The target is a HeH/LEM domain-containing protein from Thorsellia.

Target sequence: MNKKTLWFITGVATALQIDFARRNALTIRDSTAYQDGDLIEKADAVCGDAPKAYLDKYDVADIDFSGLESSDDDKPDKQTELTSKQIKALLAEKGIEFNANASKAELSKLLEETQQVEKQGASE

Starting minibinder sequence: QVSKKEVERILKKLSVKDKAKAVIYLAQELIKKNPKRSAVYMERAKRLAKFVMQNPGYSAENLIEAAKSSFIISEEQALKAFKEYGLKVLKQ

The predicted pose of the binder on its target:
């Protein structure tokens, strides 16, 4: 039996969300499509913006959504506007351990050091 | 059983407008089977159709998945409706 984990999103599934769901074996549902009194779909777990009725019935799956925000877009972007969440996601993508309680400044410095190493390794 | 790859090929031949109309057709078929959900199905259809019109690069594969998620229906239900409408358009 394949496990069925419902991922509730708001609105139309984007191409990135569909790809993420495929890679993580998630079934996407539009949370706004649920009305009170609707039949609750059979599932093994839920995640995302699940309606209360689903949260009351099913366990919440621990899905790492950091991969969704870190598409394989390698365009160089300014780092001065990154949030702590974005920096943590980038560090996790690179496999770098970081303190969950680290300040944005500490996370930014760590990320900057990592990028310098990668440039040096990739150049020659 | 309706072939997903056949429906994908049919959808790829449709204009963006006809893909949006295919979404509306699917909703109308769902309403026939459950008229009490008419408003819900039409709201979801309008949202998805608008998204399709605004995103012309949205693939046939993604449209099938979005229909499943937006209407909370099986893949077979989505494929059947899309095939029926797509073939109707292509026969004109």
């Amino acid at each position: 039996m394949n496990k069925k984990t419902l991922w509730f999103i708001t609105g139309v599934a984007t191409a990135l969300q569909i790809d993420f769901a495929r890679r993580n074996a998630l079934t996407i549902r539009d949370s706004t499509a649920y009305q009170d009194g609707d039949l609750i779909e059979k599932a093994d777990a839920v995640c995302g913006d699940a309606p209360k009725a689903y949260l009351d019935k099913y366990d919440v799956a621990d899905i790492d959504f950091s991969g969704l925000e870190s598409s394989d877009d390698d365009k160089p972007d300014k780092q001065t506007e990154l949030t702590s969440k974005q920096i943590k996601a980038l560090l996790a993508e690179k496999g770098i351990e970081f303190n969950a309680n680290a300040s944005k400044a500490e996370l930014s410095k760590l990320l900057e050091e990592t990028q310098q190493v990668e440039k040096q390794g990739a150049s020659e | 059983q309706v072939s997903k790859k056949e429906v994908e090929r049919i959808l790829k031949k449709l204009s963006v407008k006809d893909k949006a109309k295919a979404v509306i057709y699917l909703a109308q078929e769902l309403i026939k089977k459950n008229p009490k959900r008419s408003a819900v199905y039409m709201e979801r259809a309008k949202r998805l159709a608008k998204f399709v019109m605004q995103n012309p690069g949205y693939s046939a594969e993604n449209l099938i998945e979005a229909a499943k998620s937006s209407f909370i229906i099986s893949e077979e239900q989505a494929l059947k409706a899309f095939k029926e409408y797509g073939l109707k358009v292509l026969k004109q």

Every structure and binding effect described here comes from computer prediction rather than measurement.

In the first round, after L48K/N62D/I72A, the binder is predicted to bind far more loosely than the starting design, our initial template. The mutant cannot be placed reliably on the target. In the template, Leu48 rests against target Val12, Asn62 against target Ala15 and Ile18, and Ile72 against target Arg29 and Ala33. Two of the mutations bring charges to nonpolar patches, a plausible source of trouble.

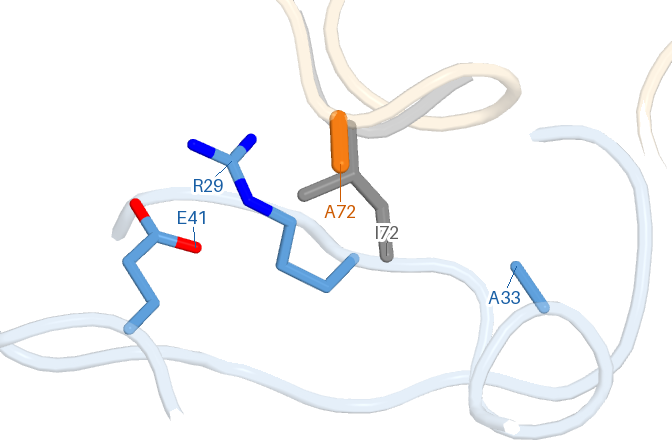
I72A is overlaid on the template's pose near target Arg29 and Ala33, with the old side chain gray, the new one orange and target residues blue. Each close-up shows one of several predicted models, with close polar atoms joined by dashes; a bond that most other predictions lack is treated as absent in the text.

Should R37A/R44D/L48V/K68M be adopted, the target is expected to be held much more weakly. Again no dependable pose emerges. Binder Ala37 cannot make the salt bridge that Arg37 forms with target Asp38, and Asp44 puts a short acid where Arg44 lies against target Ala33. Either could be costly, though neither is separated from the changes at binder positions 48 and 68.

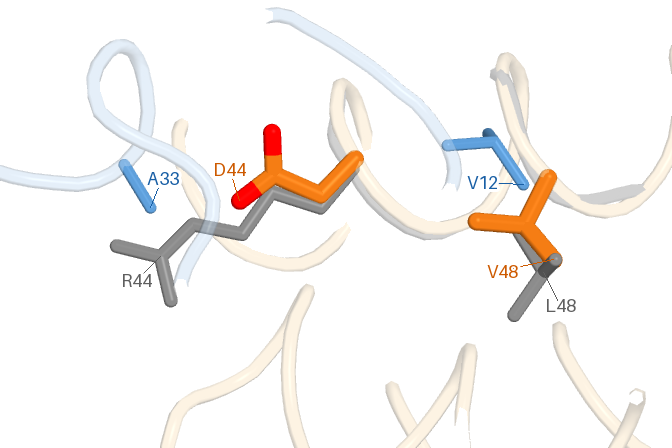
R44D and L48V are overlaid on the template's pose near target Ala33 and Val12.

The V40A/R44M/L48V variant is modelled to engage the target more strongly than the template does, and it becomes the new template. All three mutations lie in binder helix 3. Met44 keeps the contact with target Ala33, and its uncharged chain may suit that methyl group better than arginine. The smaller Ala40 and Val48 only graze target Gln35 and Val12, respectively. Meanwhile, binder Phe51 and Tyr58 both gain contact with target Thr14, and Tyr58 also reaches target Ile18. Trimming the helix may let its neighbors settle closer.

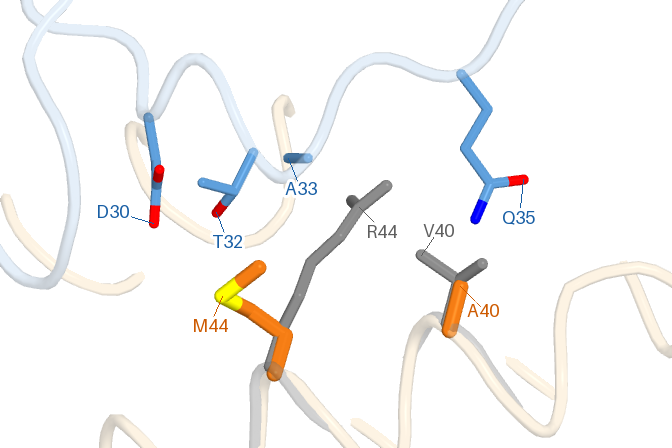
R44M and V40A appear near target Ala33 and Gln35, with the old binder overlaid on the new pose.

The combination V48L/F51M/Y58R/K68N seems, by prediction, to hurt binding badly. Binder Leu48 restores fuller contact with target Val12, but Met51 loses target Thr14. Arg58 keeps the hydrogen bond to the backbone of target Ala13 while losing target Ile18. Asn68, like the lysine before it, only brushes target Arg29, and binder Ser69 loses its contact there. Exchanging two aromatic rings for flexible chains is a likely cost.

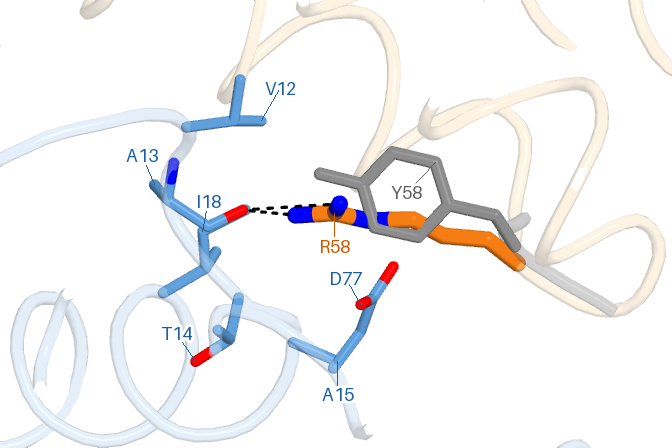
Y58R appears near target Ala13, Thr14 and Ile18, with the old binder overlaid on the new pose.

Next is the binder carrying V48G/N55Y/N62D/E65Q, which falls far short of the template in predicted binding. Binder Asp62 and Gln65 keep their predecessors' contacts, Gly48 still grazes target Val12, and position 55 remains without a steady partner. However, the pose shifts, separating binder Tyr58 from target Ile18 and binder Ser69 from target Arg29. Glycine may loosen helix 3, and aspartate may sit poorly against target Ala15 and Ile18.

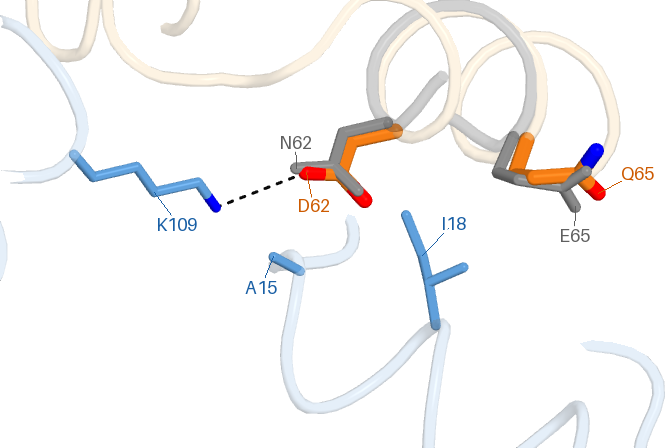
N62D and E65Q appear near target Ala15 and Ile18, with the old binder overlaid on the new pose.

For R47K/F51G/S69L/S70V, the model expects binding to fall steeply, and it settles on no clear arrangement. In the template, Arg47 hydrogen-bonds to target Thr32 and Phe51 covers target Val12 and Thr14. Lysine has less reach, and glycine removes the ring entirely. Binder Ser69 forms a backbone-to-backbone hydrogen bond with Asp30 in the target's strand, so added bulk at positions 69 and 70 could obstruct a very close approach.

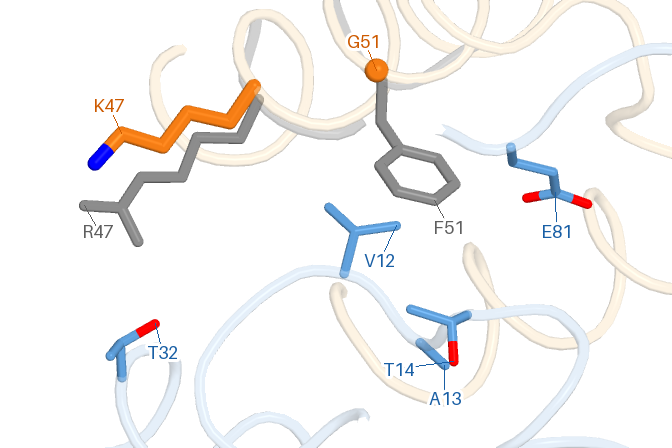
R47K and F51G are overlaid on the template's pose near target Thr32, Val12 and Thr14.

After R37Y/F51E/K68H/S70A, the binder is predicted to hold on far more loosely, with its position left uncertain. Binder Arg37 both pairs with target Asp38 and hydrogen-bonds to the backbone of target Ala33, and tyrosine cannot supply its charge. Binder Glu51 brings a carboxylate to nonpolar target Val12. These are likelier causes than the mutations of binder Lys68 and Ser70, whose contacts are slight.

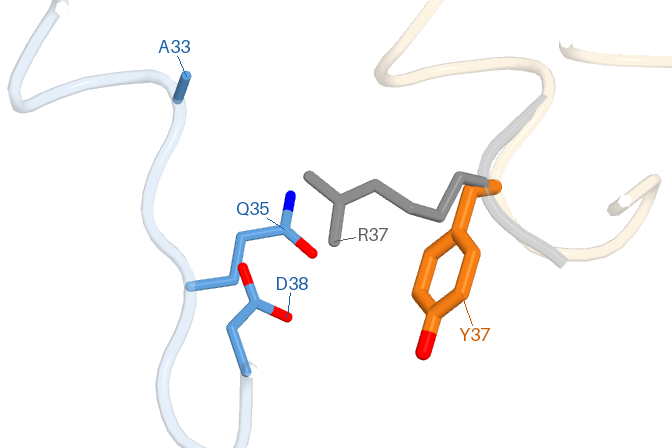
R37Y is overlaid on the template's pose near target Ala33 and Asp38.

Should K19R/Y58E/I72S be adopted, the computed hold on the target becomes much weaker. Binder Glu58 makes no lasting contact, giving up the hydrogen bond to target Ala13 and the packing against target Thr14 and Ile18. Its carboxylate cannot donate a hydrogen bond as tyrosine's hydroxyl can. Binder Ser72 loses target Ala33 and only skims target Arg29, which binder Ser69 also leaves. Binder position 19 has no steady contact before or after.

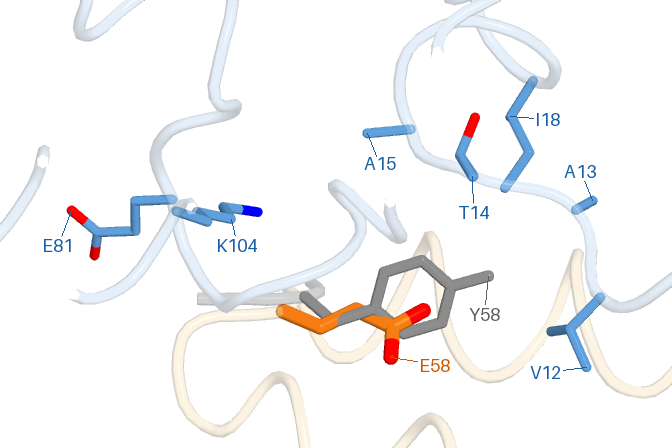
Y58E appears near target Ala13, Thr14 and Ile18.

The N62D/S69F/I72Q variant is predicted to engage the target far less strongly than the template, and no trustworthy pose is found. Binder Phe69 would have to fit a ring where serine nestles against target Ile28 and Arg29. Asp62 again brings charge toward target Ala15 and Ile18, while Gln72 makes a hydrophobic contact polar. Crowding at the strand is a reasonable guess, but N62D has also accompanied earlier predicted losses.

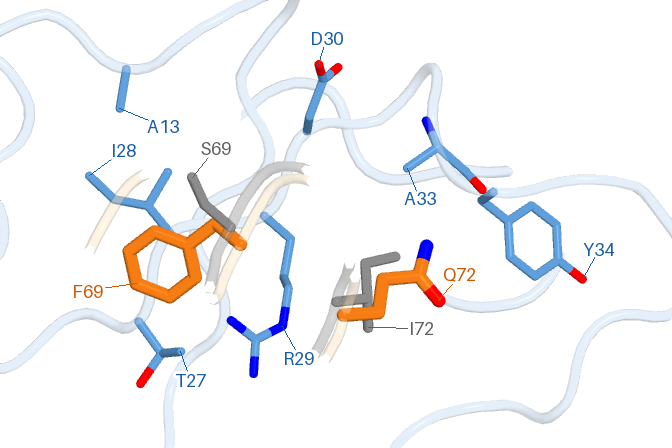
S69F and I72Q are overlaid on the template's pose near target Ile28, Arg29, Asp30 and Ala33.

The set G57A/K68M/I72V seems to matter little for predicted binding, and the template stays. Binder Ala57, like the glycine, has no steady partner, and Met68 brushes target Arg29 as lysine does. Binder Val72 keeps target Arg29 but loses target Ala33, and binder Ser69 loses Arg29. Those two lost contacts therefore look dispensable.

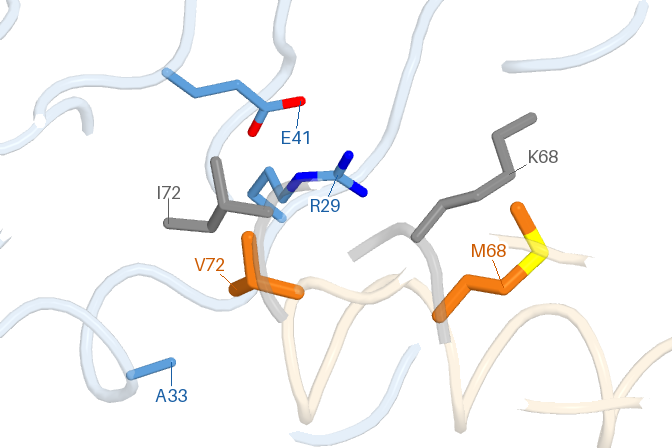
I72V and K68M appear near target Arg29 and Ala33.

Now take the binder carrying F51Y/E65L/I72V, which underperforms the template in modelled binding. Binder Tyr51 keeps target Val12 and Thr14, Leu65 adds target Ile28 to its contact with Ile18, and Val72 again loses target Ala33. The pose shifts, and binder Glu61 gains a salt bridge with target Arg22. The contacts do not explain the decline, although the earlier tolerance of I72V points toward the other two mutations.

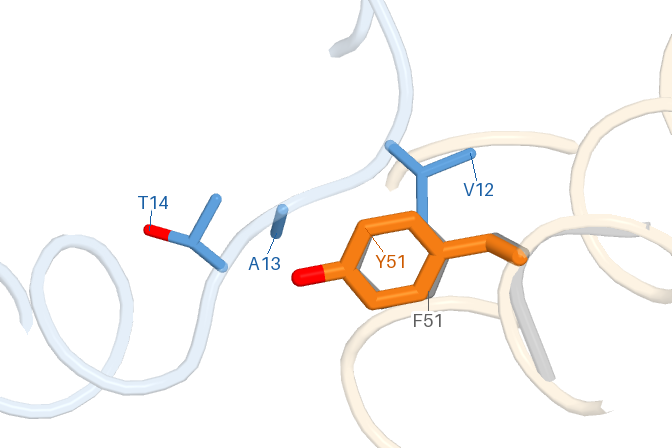
F51Y appears near target Val12, Ala13 and Thr14, with the old binder overlaid on the new pose.

For A40Q/N55L/G57S/Y58K, the model expects a large drop in binding and cannot place the binder with confidence. Binder positions 55 and 57 have no steady contacts to lose, and Ala40 only grazes target Gln35. Suspicion falls mainly on binder Lys58, which lacks the flat ring that tyrosine lays against target Thr14 and Ile18.

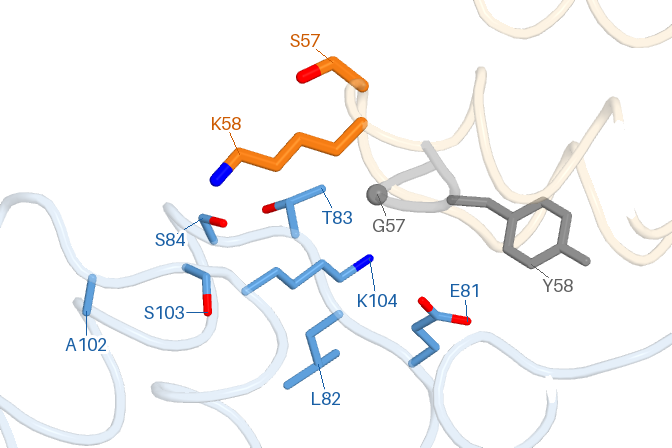
Y58K and G57S are overlaid on the template's pose near target Glu81, Thr83 and Lys104.

After Y58R/S69M/I72M, predicted binding is again far looser, and the pose is unresolved. Two changes look risky. Binder Arg58 removes the ring beside target Thr14 and Ile18, and Met69 adds a long chain where the binder backbone meets target Asp30. Met72 at least stays hydrophobic near target Arg29 and Ala33.

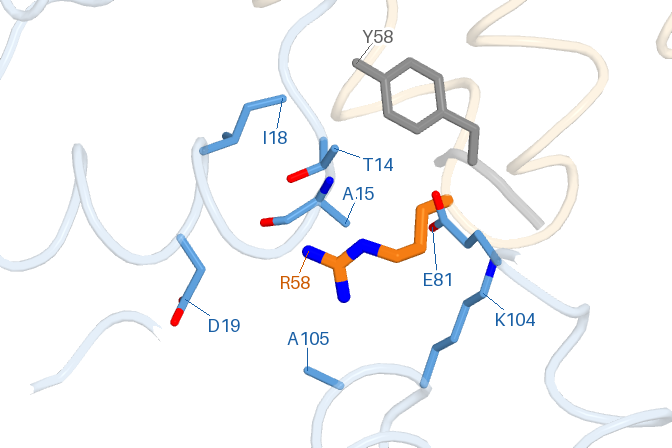
Y58R is overlaid on the template's pose near target Thr14, Ala15 and Ile18.

Should R37M/N55T/E65N/S69L be adopted, the target is expected to be held far more weakly, in no well-defined pose. Binder Met37 cannot reproduce arginine's polar bonds to target Asp38 and Ala33, and Asn65 has less reach toward target Ile18 than glutamate. Leu69 enlarges the residue facing the target's strand, and every variant that has done so has lost its pose.

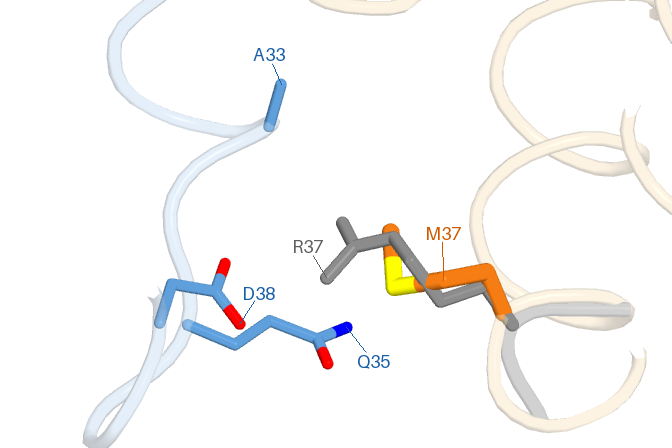
R37M is overlaid on the template's pose near target Ala33 and Asp38.

The R37V/P56K/G57F/I72V variant is computed to engage the target less strongly than the template. Binder Val37 loses both the salt bridge to target Asp38 and the hydrogen bond to target Ala33. Binder positions 56 and 57 still make no steady contact, and Val72 retains target Arg29 alone. Losing the arginine is the likeliest cause, and a new salt bridge between binder Glu61 and target Arg22 apparently does not compensate.

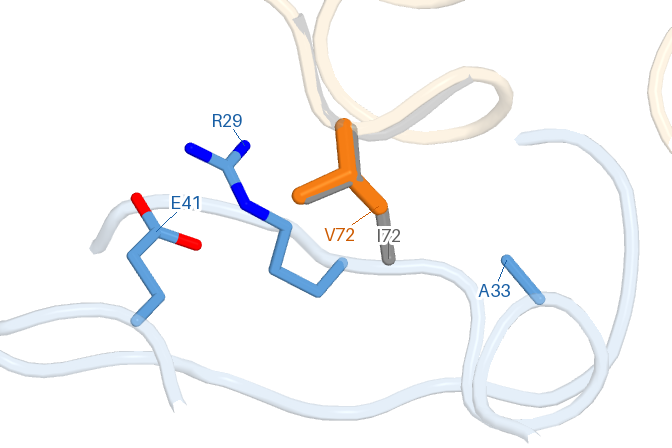
I72V appears near target Arg29 and Ala33.

The combination S38A/A40V/S69A/I72G seems to help predicted binding, and it becomes the template. Binder Val40 returns, now resting against target Ala33 and Gln35, while position 38 stays out of steady contact. Binder Ala69 gives up target Arg29 but keeps target Ile28 and the backbone bond to target Asp30. Gly72 loses target Ala33 and only skims Arg29, while binder Lys68 gains a backbone hydrogen bond to that arginine. Smaller residues may let helix 4 sit closer to the strand, though no single mutation can take the credit. The gain comes despite binder Phe51 losing target Thr14 and binder Tyr58 losing target Ile18.

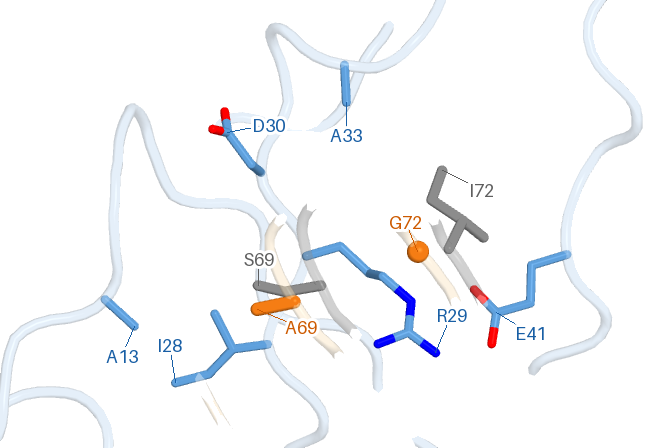
S69A and I72G appear near target Ile28, Arg29, Asp30 and Ala33.

This last template is the best design overall, with a confidently modelled interface and predicted binding far better than at the start. It differs from the starting binder by S38A/R44M/L48V/S69A/I72G.

Final sequence: QVSKKEVERILKKLSVKDKAKAVIYLAQELIKKNPKRAAVYMEMAKRVAKFVMQNPGYSAENLIEAAKASFGISEEQALKAFKEYGLKVLKQ

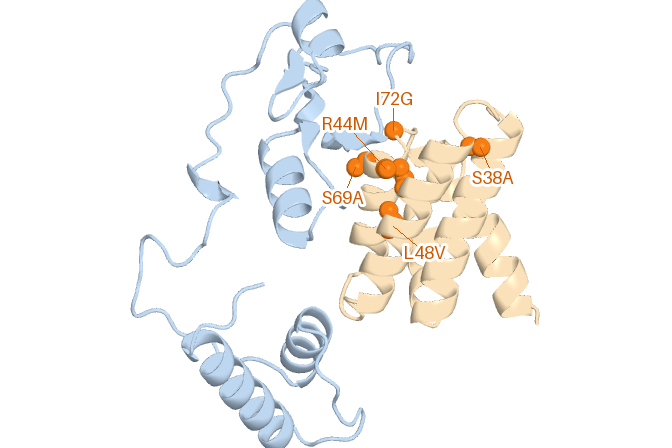
The whole final complex shows the target in pale blue and the binder in pale orange, with side chains that differ from the start as orange spheres.

What does this target want from a binder? Since mutations always came in groups, the preferences are inferred. The predictions favor arginine at binder position 37, pairing with target Asp38 and the backbone of Ala33, and they retain Arg47 against target Thr32. Along binder helix 3 they favor modest nonpolar side chains: Val40 and Met44 over target Ala33, and Val48 beside target Val12. They also favor two aromatic residues, binder Phe51 on target Val12 and binder Tyr58 hydrogen-bonded to the backbone of target Ala13.

On binder helix 4, the favored design keeps neutral Asn62 against target Ala15 and Ile18, with Glu65 also reaching Ile18. Binder position 69 is best kept small, as alanine or serine, where backbone hydrogen bonds join binder residues 68 and 69 to target Arg29 and Asp30. Binder position 72 can do without a large side chain. The predictions argue against bulk at binder position 69, removal of Arg37 or either aromatic ring, and new charges facing target Val12, Ala15 or Ile18.